Engineer: The target is cyclohexadienyl dehydratase from Pseudomonas aeruginosa.

Target sequence: QESRLDRILESGVLRVATTGDYKPFSYRTEEGGYAGFDVDMAQRLAESLGAKLVVVPTSWPNLMRDFADDRFDIAMSGISINLERQRQAYFSIPYLRDGKTPITLCSEEARFQTLEQIDQPGVTAIVNPGGTNEKFARANLKKARILVHPDNVTIFQQIVDGKADLMMTDAIEARLQSRLHPELCAVHPQQPFDFAEKAYLLPRDEAFKRYVDQWLHIAEQSGLLRQRMEHWLEYRWPTAHGK

Starting minibinder sequence: MFLYVYDKDGDFDYVVNLDQEPEKSVDDAFKALLSLLNAYENGKVKFKDPDAVEILKAYVKKYEELRK

This is the structural model for those sequences.
């Protein structure tokens, strides 16, 4: 049976699924294109294979369905490793260590260093609903108020406006949003409260997984991963239309 | 047909599907592609593919005709 790696080399096409809704990894531009760290890495992966990058739009709800339907060769979109997905697919080696960390007013950074300091009466933690941020907050906060805010575009402004004290979110998001909102600071993003990792979602094809893993290892060891992540964290993201 | 856009320093910027149906209008699609062509002509963006400029010009012309 021909491997997926062999088929990509023969066709000259690499189909990469991405969501377009998760800065700094994947963002749908106003012009209908795709930008971000993982789109950049997708272009570089395609170039390493001598292939043309073909972007396949997907969404978080449809990701595993699109995977099962063989709509793409690899998904690259700030995807968190979890064992439910691992039961159906492979992941590459991880390319980013992540985890939950606070983002708050810079004037309040010292106040919200630990979960014990955060979980106090009179503290309001804001969350977007239905995801890992809400789950983490509800698991760890018993005394503090949890405020559910469904609009991901305006959620950080609620902290700026004093409607909430902090949010606990992925360290990478906290780092980006503190740049986009100068009033906000990420609290110890290098030492998050818990453990998470980002990787690429792959079919169960050993040859292709081994190629991608080796490519990532080279990118990590050469400093390319760090350099490109720094670039996208400093990127001048559109303020009014981005998510 | 995908166009791979780089900034003036040669760093990857974004990728766009030139065959994607316009989300807003044909007029908006024309203006976006023309703006990209102008950015190239003014040295604000680069392409690595040797045929990219010719392809972009063809798509600008295609949408110009569709507006009429």
């Amino acid at each position: 049976q021909e491997s997926r790696l062999d088929r990509i080399l023969e066709s000259g096409v690499l189909r990469v699924a991405t969501t377009g809704d998760y800065k700094p990894f994947s963002y749908r531009t106003e012009e209908g294109g795709y930008a971000g760290f993982d789109v950049d890495m997708a272009q570089r992966l395609a170039e390493s294979l001598g292939a043309k990058l073909v972007v396949v739009p997907t969404s978080w709800p449809n990701l595993m369905r699109d995977f099962a339907d063989d709509r793409f060769d690899i998904a690259m979109s700030g995807i968190s490793i979890n064992l439910e997905r691992q039961r159906q697919a492979y992941f590459s080696i991880p390319y980013l260590r992540d985890g939950k960390t606070p983002i708050t007013l810079c004037s309040e950074e010292a106040r919200f260093q630990t979960l014990e300091q955060i979980d106090q009466p009179g503290v309001t933690a804001i969350v977007n609903p239905g995801g890992t941020n809400e789950k983490f907050a509800r698991a760890n906060l018993k005394k503090a108020r949890i405020l559910v805010h469904p609009d991901n575009v305006t959620i950080f402004q609620q902290i700026v406006d004093g409607k909430a004290d902090l949010m606990m979110t992925d360290a990478i998001e906290a780092r980006l949003q503190s740049r986009l909102h100068p009033e906000l600071c990420a609290v110890h993003p290098q030492q998050p409260f818990d453990f998470a990792e980002k990787a690429y979602l792959l079919p169960r094809d050993e040859a292709f997984k081994r190629y991608v893993d080796q490519w990532l290892h080279i990118a990590e060891q050469s400093g390319l991963l760090r350099q490109r992540m720094e670039h996208w964290l400093e990127y001048r993201w559109p303020t009014a239309h981005g998510k | 047909m995908f166009l791979y856009v780089y900034d003036k320093d040669g760093d990857f910027d974004y990728v766009v599907n030139l065959d994607q149906e316009p989300e807003k209008s044909v007029d908006d699609a024309f203006k976006a592609l023309l703006s990209l062509l102008n950015a190239y002509e003014n040295g604000k963006v680069k392409f690595k593919d040797p045929d990219a400029v010719e392809i972009l010009k063809a798509y600008v012309k295609k949408y110009e005709e569709l507006r009429k």

Analyst: All the structures and binding changes here are a computational model's predictions, not observations.

Engineer: What does Q20S, in a binder loop, do?

Analyst: It probably weakens predicted binding, so the parent sequence stays. Q20 has no stable contact with the target, and the shorter serine only grazes target R28 and G32. Elsewhere, binder D11 gains a salt bridge to target R44, so the contacts offer no clear reason for a loss.

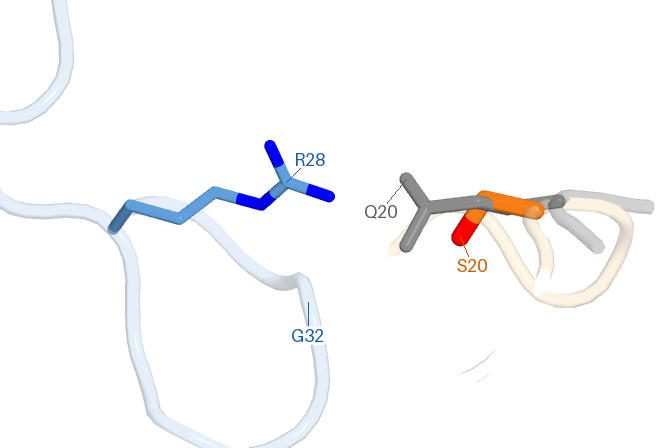
Q20S near target R28 and G32, with the old side chain in gray, the new one in orange and target residues in blue. These views use one predicted model apiece and draw its polar contacts as dashes; a bond that most other predictions lack is treated as absent in the text.

Engineer: What about Y6H in the binder's first strand, together with D13L in its second?

Analyst: That mutant comes out behind in the prediction and is dropped. Y6 hydrogen-bonds to Q43 and E47 on a target helix, while the shorter histidine finds no lasting partner. Leucine gives up D13's hydrogen bond to target Y235 for glancing contacts, and binder D11 loses its salt bridge to target R228. The lost polar contacts may explain the result, but neither edit can be blamed individually.

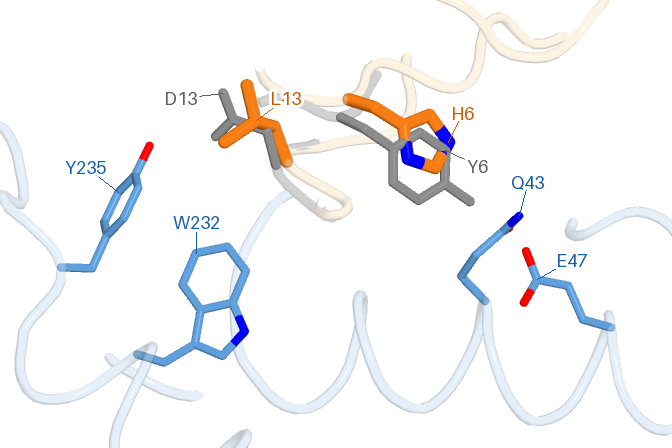
Y6H and D13L, with target Q43, E47, W232 and Y235.

Engineer: How does F2V, in the first strand, fare?

Analyst: Predicted binding is essentially unchanged, and F2 stays. The phenylalanine rests on V54 and V55 of a target strand, whereas valine lies against L53 and V54. Binder Y6 loses its hydrogen bonds, but binder N17 gains one to the backbone of target V55, and binder V15 meets target L53. These shifts may offset each other.

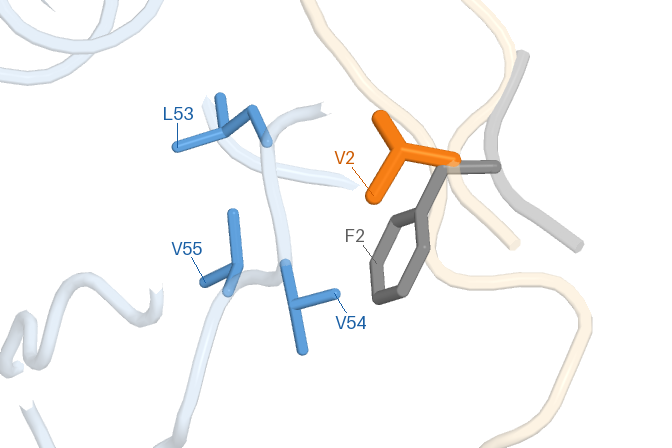
F2V beside target L53, V54 and V55.

Engineer: And D11E with F12L, in the loop between those binder strands?

Analyst: Predicted binding is greatly reduced, so neither is kept. In the parent sequence, D11 forms a salt bridge with target R228 and leans on H231, while F12 lies against target V39, D40 and Q43. The mutant cannot be placed reliably, leaving its contacts unknown. A longer acid may fit poorly, or leucine may cover the helix less well than a broad ring.

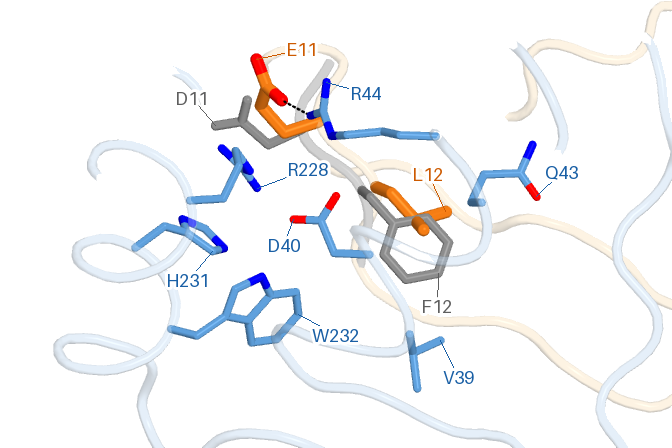
D11E and F12L, with target V39, D40, Q43, R228 and H231.

Engineer: What happens with V16D in the second strand?

Analyst: It is predicted to weaken binding sharply and is discarded. V16 sits against target G33, and the aspartate mutant has no dependable bound structure. Next door, binder V15 makes a backbone hydrogen bond with target Y34. A charge that is costly to remove from water, on a residue that favors strands less than valine does, plausibly disturbs that pairing.

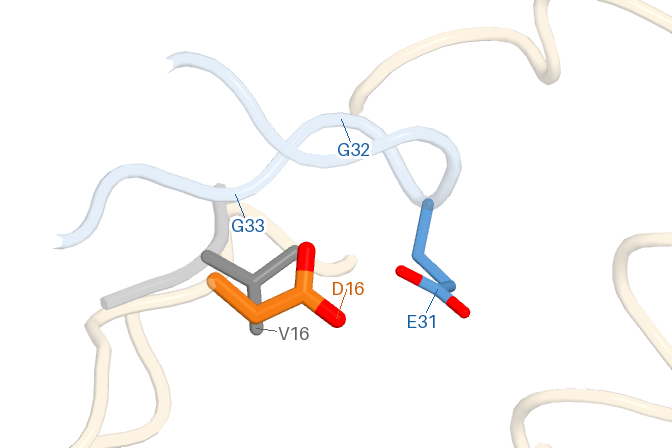
V16D near target E31, G32 and G33.

Engineer: And Y14I, along the same strand?

Analyst: This mutant falls far behind in the prediction, so the parent sequence stands. Y14 rests on target A35, but with isoleucine the binder's placement is uncertain. Isoleucine generally suits strands, so the trouble may be its shape: it branches right beside the backbone, which tyrosine does not.

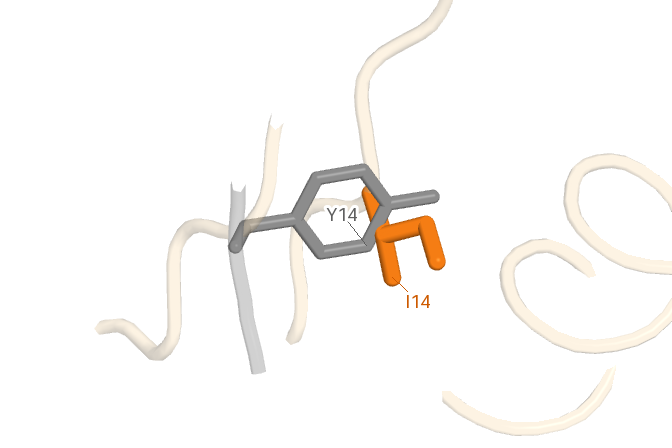
Y14I, with the old binder laid onto the new pose and no target residue close enough to draw.

Engineer: What does combining F2I and D13Y give?

Analyst: A large reduction in predicted binding, and both edits are left behind. The parent sequence has F2 against target V54 and V55, and D13 hydrogen-bonded to target Y235. No trustworthy arrangement emerges for the mutant. A bulky tyrosine might crowd the area around Y235, though this pair alone cannot separate the edits.

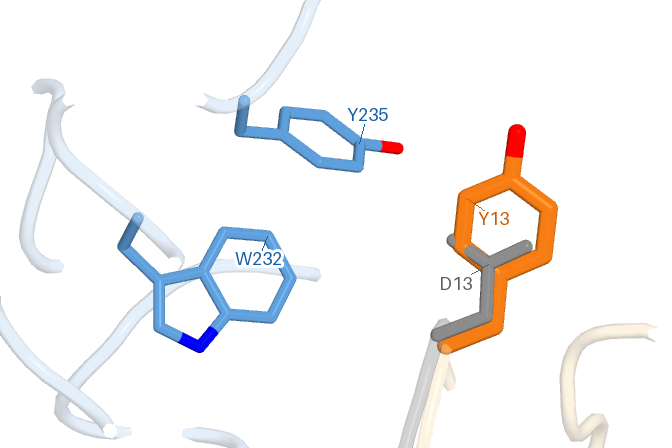
D13Y, with target W232 and Y235.

Engineer: Then what does F2I do alone?

Analyst: It is predicted to weaken binding and is not kept. Isoleucine only brushes target L53, giving up the ring's contact with V54 and V55. The hydrogen bonds of binder Y6 and the salt bridge of binder D11 also go. Since valine is tolerated here, losing the ring is not the whole explanation. The setback is smaller than the double mutant's, suggesting that D13Y adds harm there.

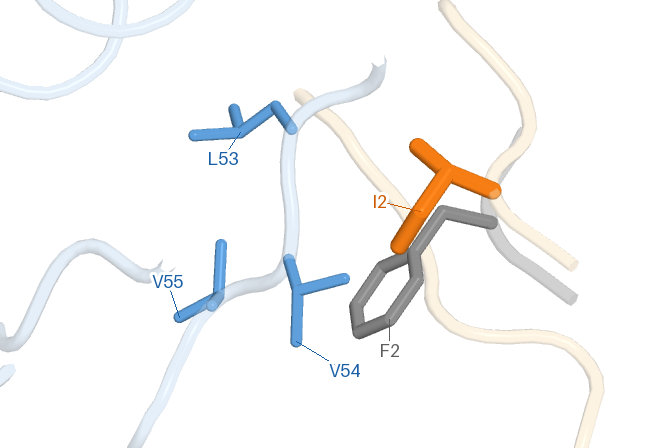
F2I beside target L53, V54 and V55.

Engineer: How about E23F, in the loop after the binder's second strand?

Analyst: Predicted binding is improved, and E23F joins the parent sequence. The glutamate's salt bridge with target R28 gives way to light contact between the ring and target R28, E31 and G32. Meanwhile, the backbone of binder P22 gains a hydrogen bond to R28. That bond may help, as may removing a negative charge near E31. An exposed salt bridge can be worth little, because water already satisfies both partners.

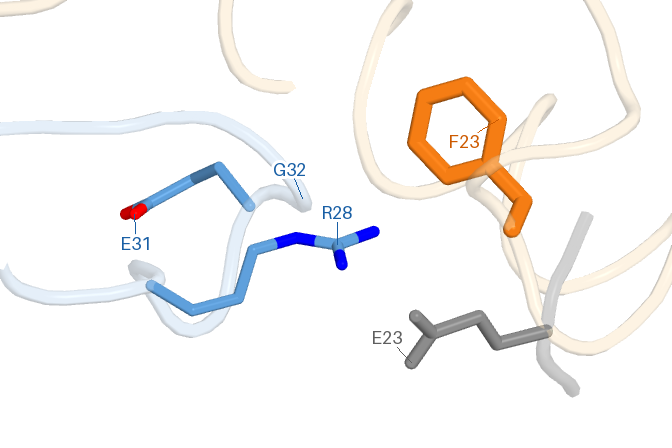
E23F, with target R28, E31 and G32.

Engineer: On that parent sequence, what does F2M do?

Analyst: It comes out about level in the prediction, so F2 remains. Methionine lies against target V54 and V55 just as phenylalanine does. A flexible hydrophobic chain appears able to cover this patch as well as an aromatic ring.

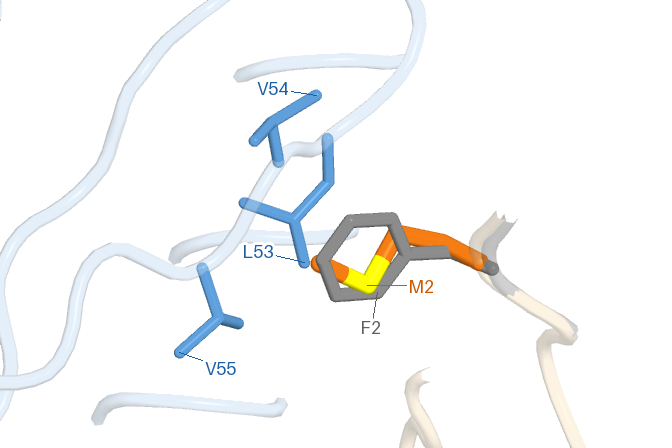
F2M beside target L53, V54 and V55.

Engineer: What about Y14K in the second strand?

Analyst: Predicted binding hardly moves, and the edit is not adopted here. Lysine keeps tyrosine's contact with target A35 and adds a salt bridge to target E31, while binder V16 loses contact with target G33. Its unbranched chain may fit where isoleucine does not, but the charge pair brings no clear net gain.

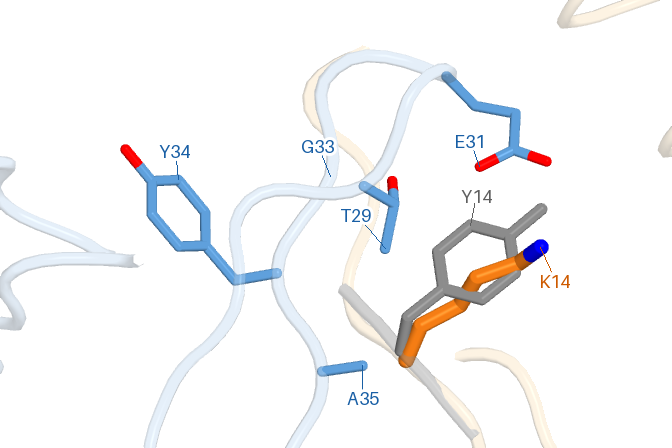
Y14K among target T29, E31, G33, Y34 and A35.

Engineer: How does Y4S in the first strand fare alongside F12L?

Analyst: The pair is predicted to weaken binding and is set aside. Y4 lies against target Q43 and L53 and hydrogen-bonds to the L53 backbone. Serine contacts and hydrogen-bonds to Q43 but no longer reaches L53. At binder position 12, leucine keeps target V39 and D40 but loses Q43. Both smaller side chains cover less of the target, and either could be responsible.

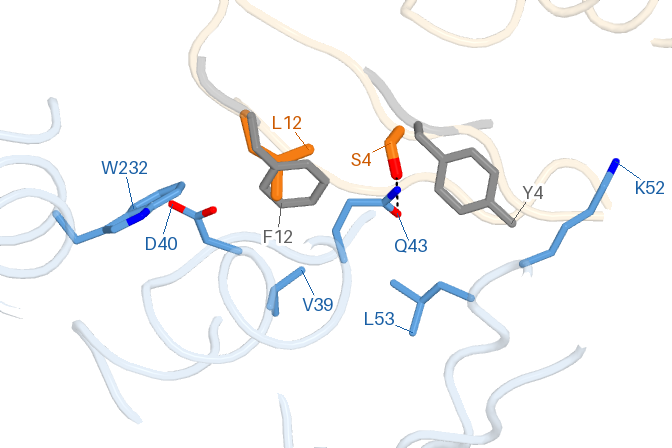
Y4S and F12L, with target V39, D40, Q43 and L53.

Engineer: And F2A with Y4E, both in the first strand?

Analyst: Predicted binding is reduced, leaving the parent sequence as it is. Alanine loses F2's contact with target V54 and V55 and merely skims L53. Glutamate stays against target Q43 but lacks Y4's interactions with L53, and binder Y6 loses its hydrogen bonds. Less hydrophobic coverage of the target strand is a plausible cause, although the new charge could also matter.

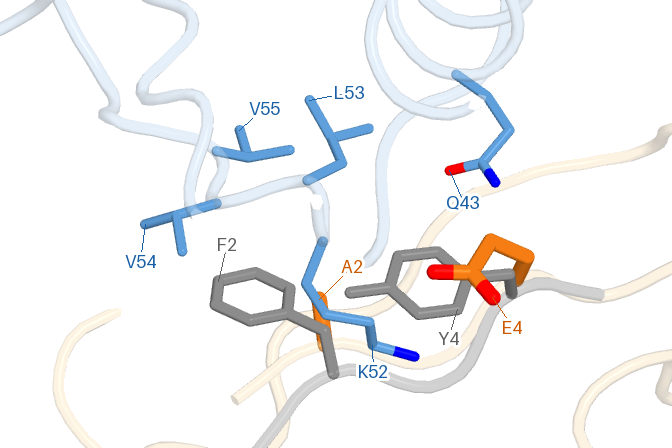
F2A and Y4E, with target Q43, L53, V54 and V55.

Engineer: What comes of Y4P together with D13L?

Analyst: This mutant comes out ahead in the prediction, and both edits enter the parent sequence. Proline keeps contact with target Q43 but gives up L53. Leucine trades the hydrogen bond to target Y235 for light contact with A35 and W232. Nearby, binder F12 settles against target W232, and binder V15 against target Y34.

That nonpolar packing may outweigh the lost hydrogen bonds, which include those from binder Y6 to target Q43 and binder P22 to target R28. Neither edit earns the credit alone: D13L is also in the unfavorable Y6H mutant, and proline often disrupts strands.

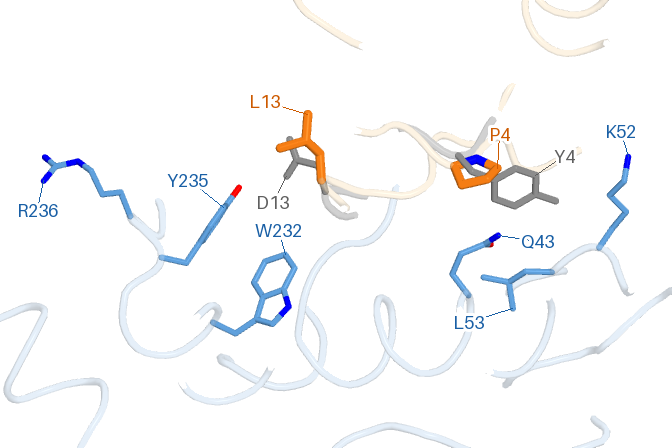
Y4P and D13L, with target Q43, L53, W232 and Y235.

Engineer: What does Y14K do in this background?

Analyst: It is predicted to strengthen binding slightly and is carried forward. Tyrosine's contact with target A35 is replaced by a salt bridge from lysine to target E31. Charge pairing may supply the gain, but the same bridge gives no clear benefit in the earlier background, so its value seems small and dependent on context.

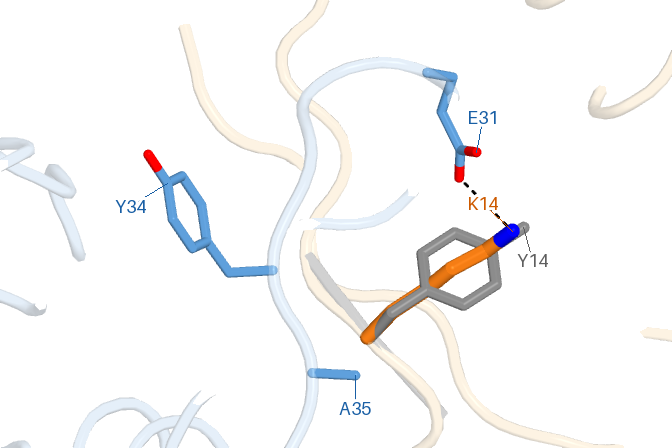
Y14K, with target E31, Y34 and A35.

Engineer: And L13I, next to it?

Analyst: Predicted binding is about the same, so L13 stays. Both isomers make only faint contact with target A35 and W232, which may be why the branching matters little. Binder Q20 gains a hydrogen bond to the backbone of target E31, while binder V15 and P22 lose contact with target V39 and G32, respectively.

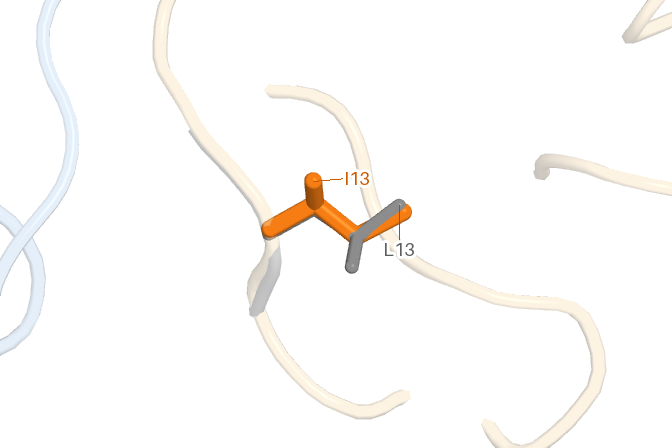
L13I, with no target residue near enough to be drawn.

Engineer: Which design is best overall?

Analyst: The one carrying Y4P, D13L, Y14K and E23F. It comes out far ahead of the start in the prediction, and its interface is modelled with confidence.

Final sequence: MFLPVYDKDGDFLKVVNLDQEPFKSVDDAFKALLSLLNAYENGKVKFKDPDAVEILKAYVKKYEELRK

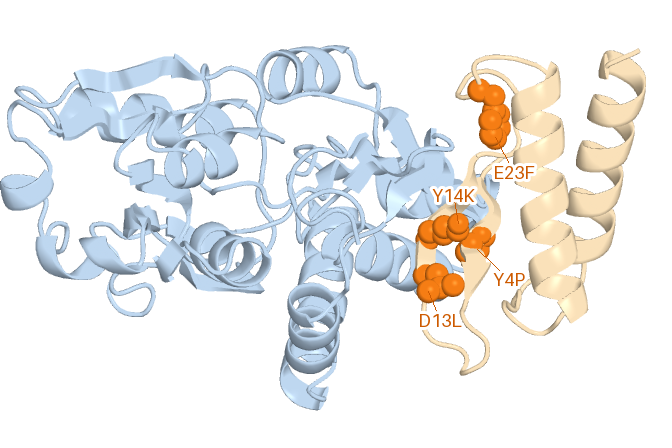
The whole final complex, with the target in pale blue, the binder in pale orange and side chains that differ from the start as orange spheres.

Engineer: What does this target want from a binder?

Analyst: The predictions favor backbone pairing flanked by hydrophobic contacts. Binder V15 pairs with target Y34 and rests against Y34 and V39. Binder F12 covers target V39, D40, Q43 and W232, and its ring looks worth keeping, though F12L appears only alongside other edits. Binder position 2 suits phenylalanine or methionine against target V54 and V55, and tolerates valine. Proline at 4, against target Q43, and leucine at 13 are favored as a pair, with isoleucine equally acceptable at 13.

Around that core, the predictions favor phenylalanine at binder position 23 and, slightly, lysine at 14, both meeting target E31. Binder Y6 and K48 offer target E47 a hydrogen bond and a salt bridge, though no mutant isolates their worth.

The single binder edits they most disfavor are V16D and Y14I, followed by F2I and probably Q20S. They also argue against D13Y alongside F2I, and against the pairs Y6H with D13L, F2A with Y4E, and F12L with either D11E or Y4S.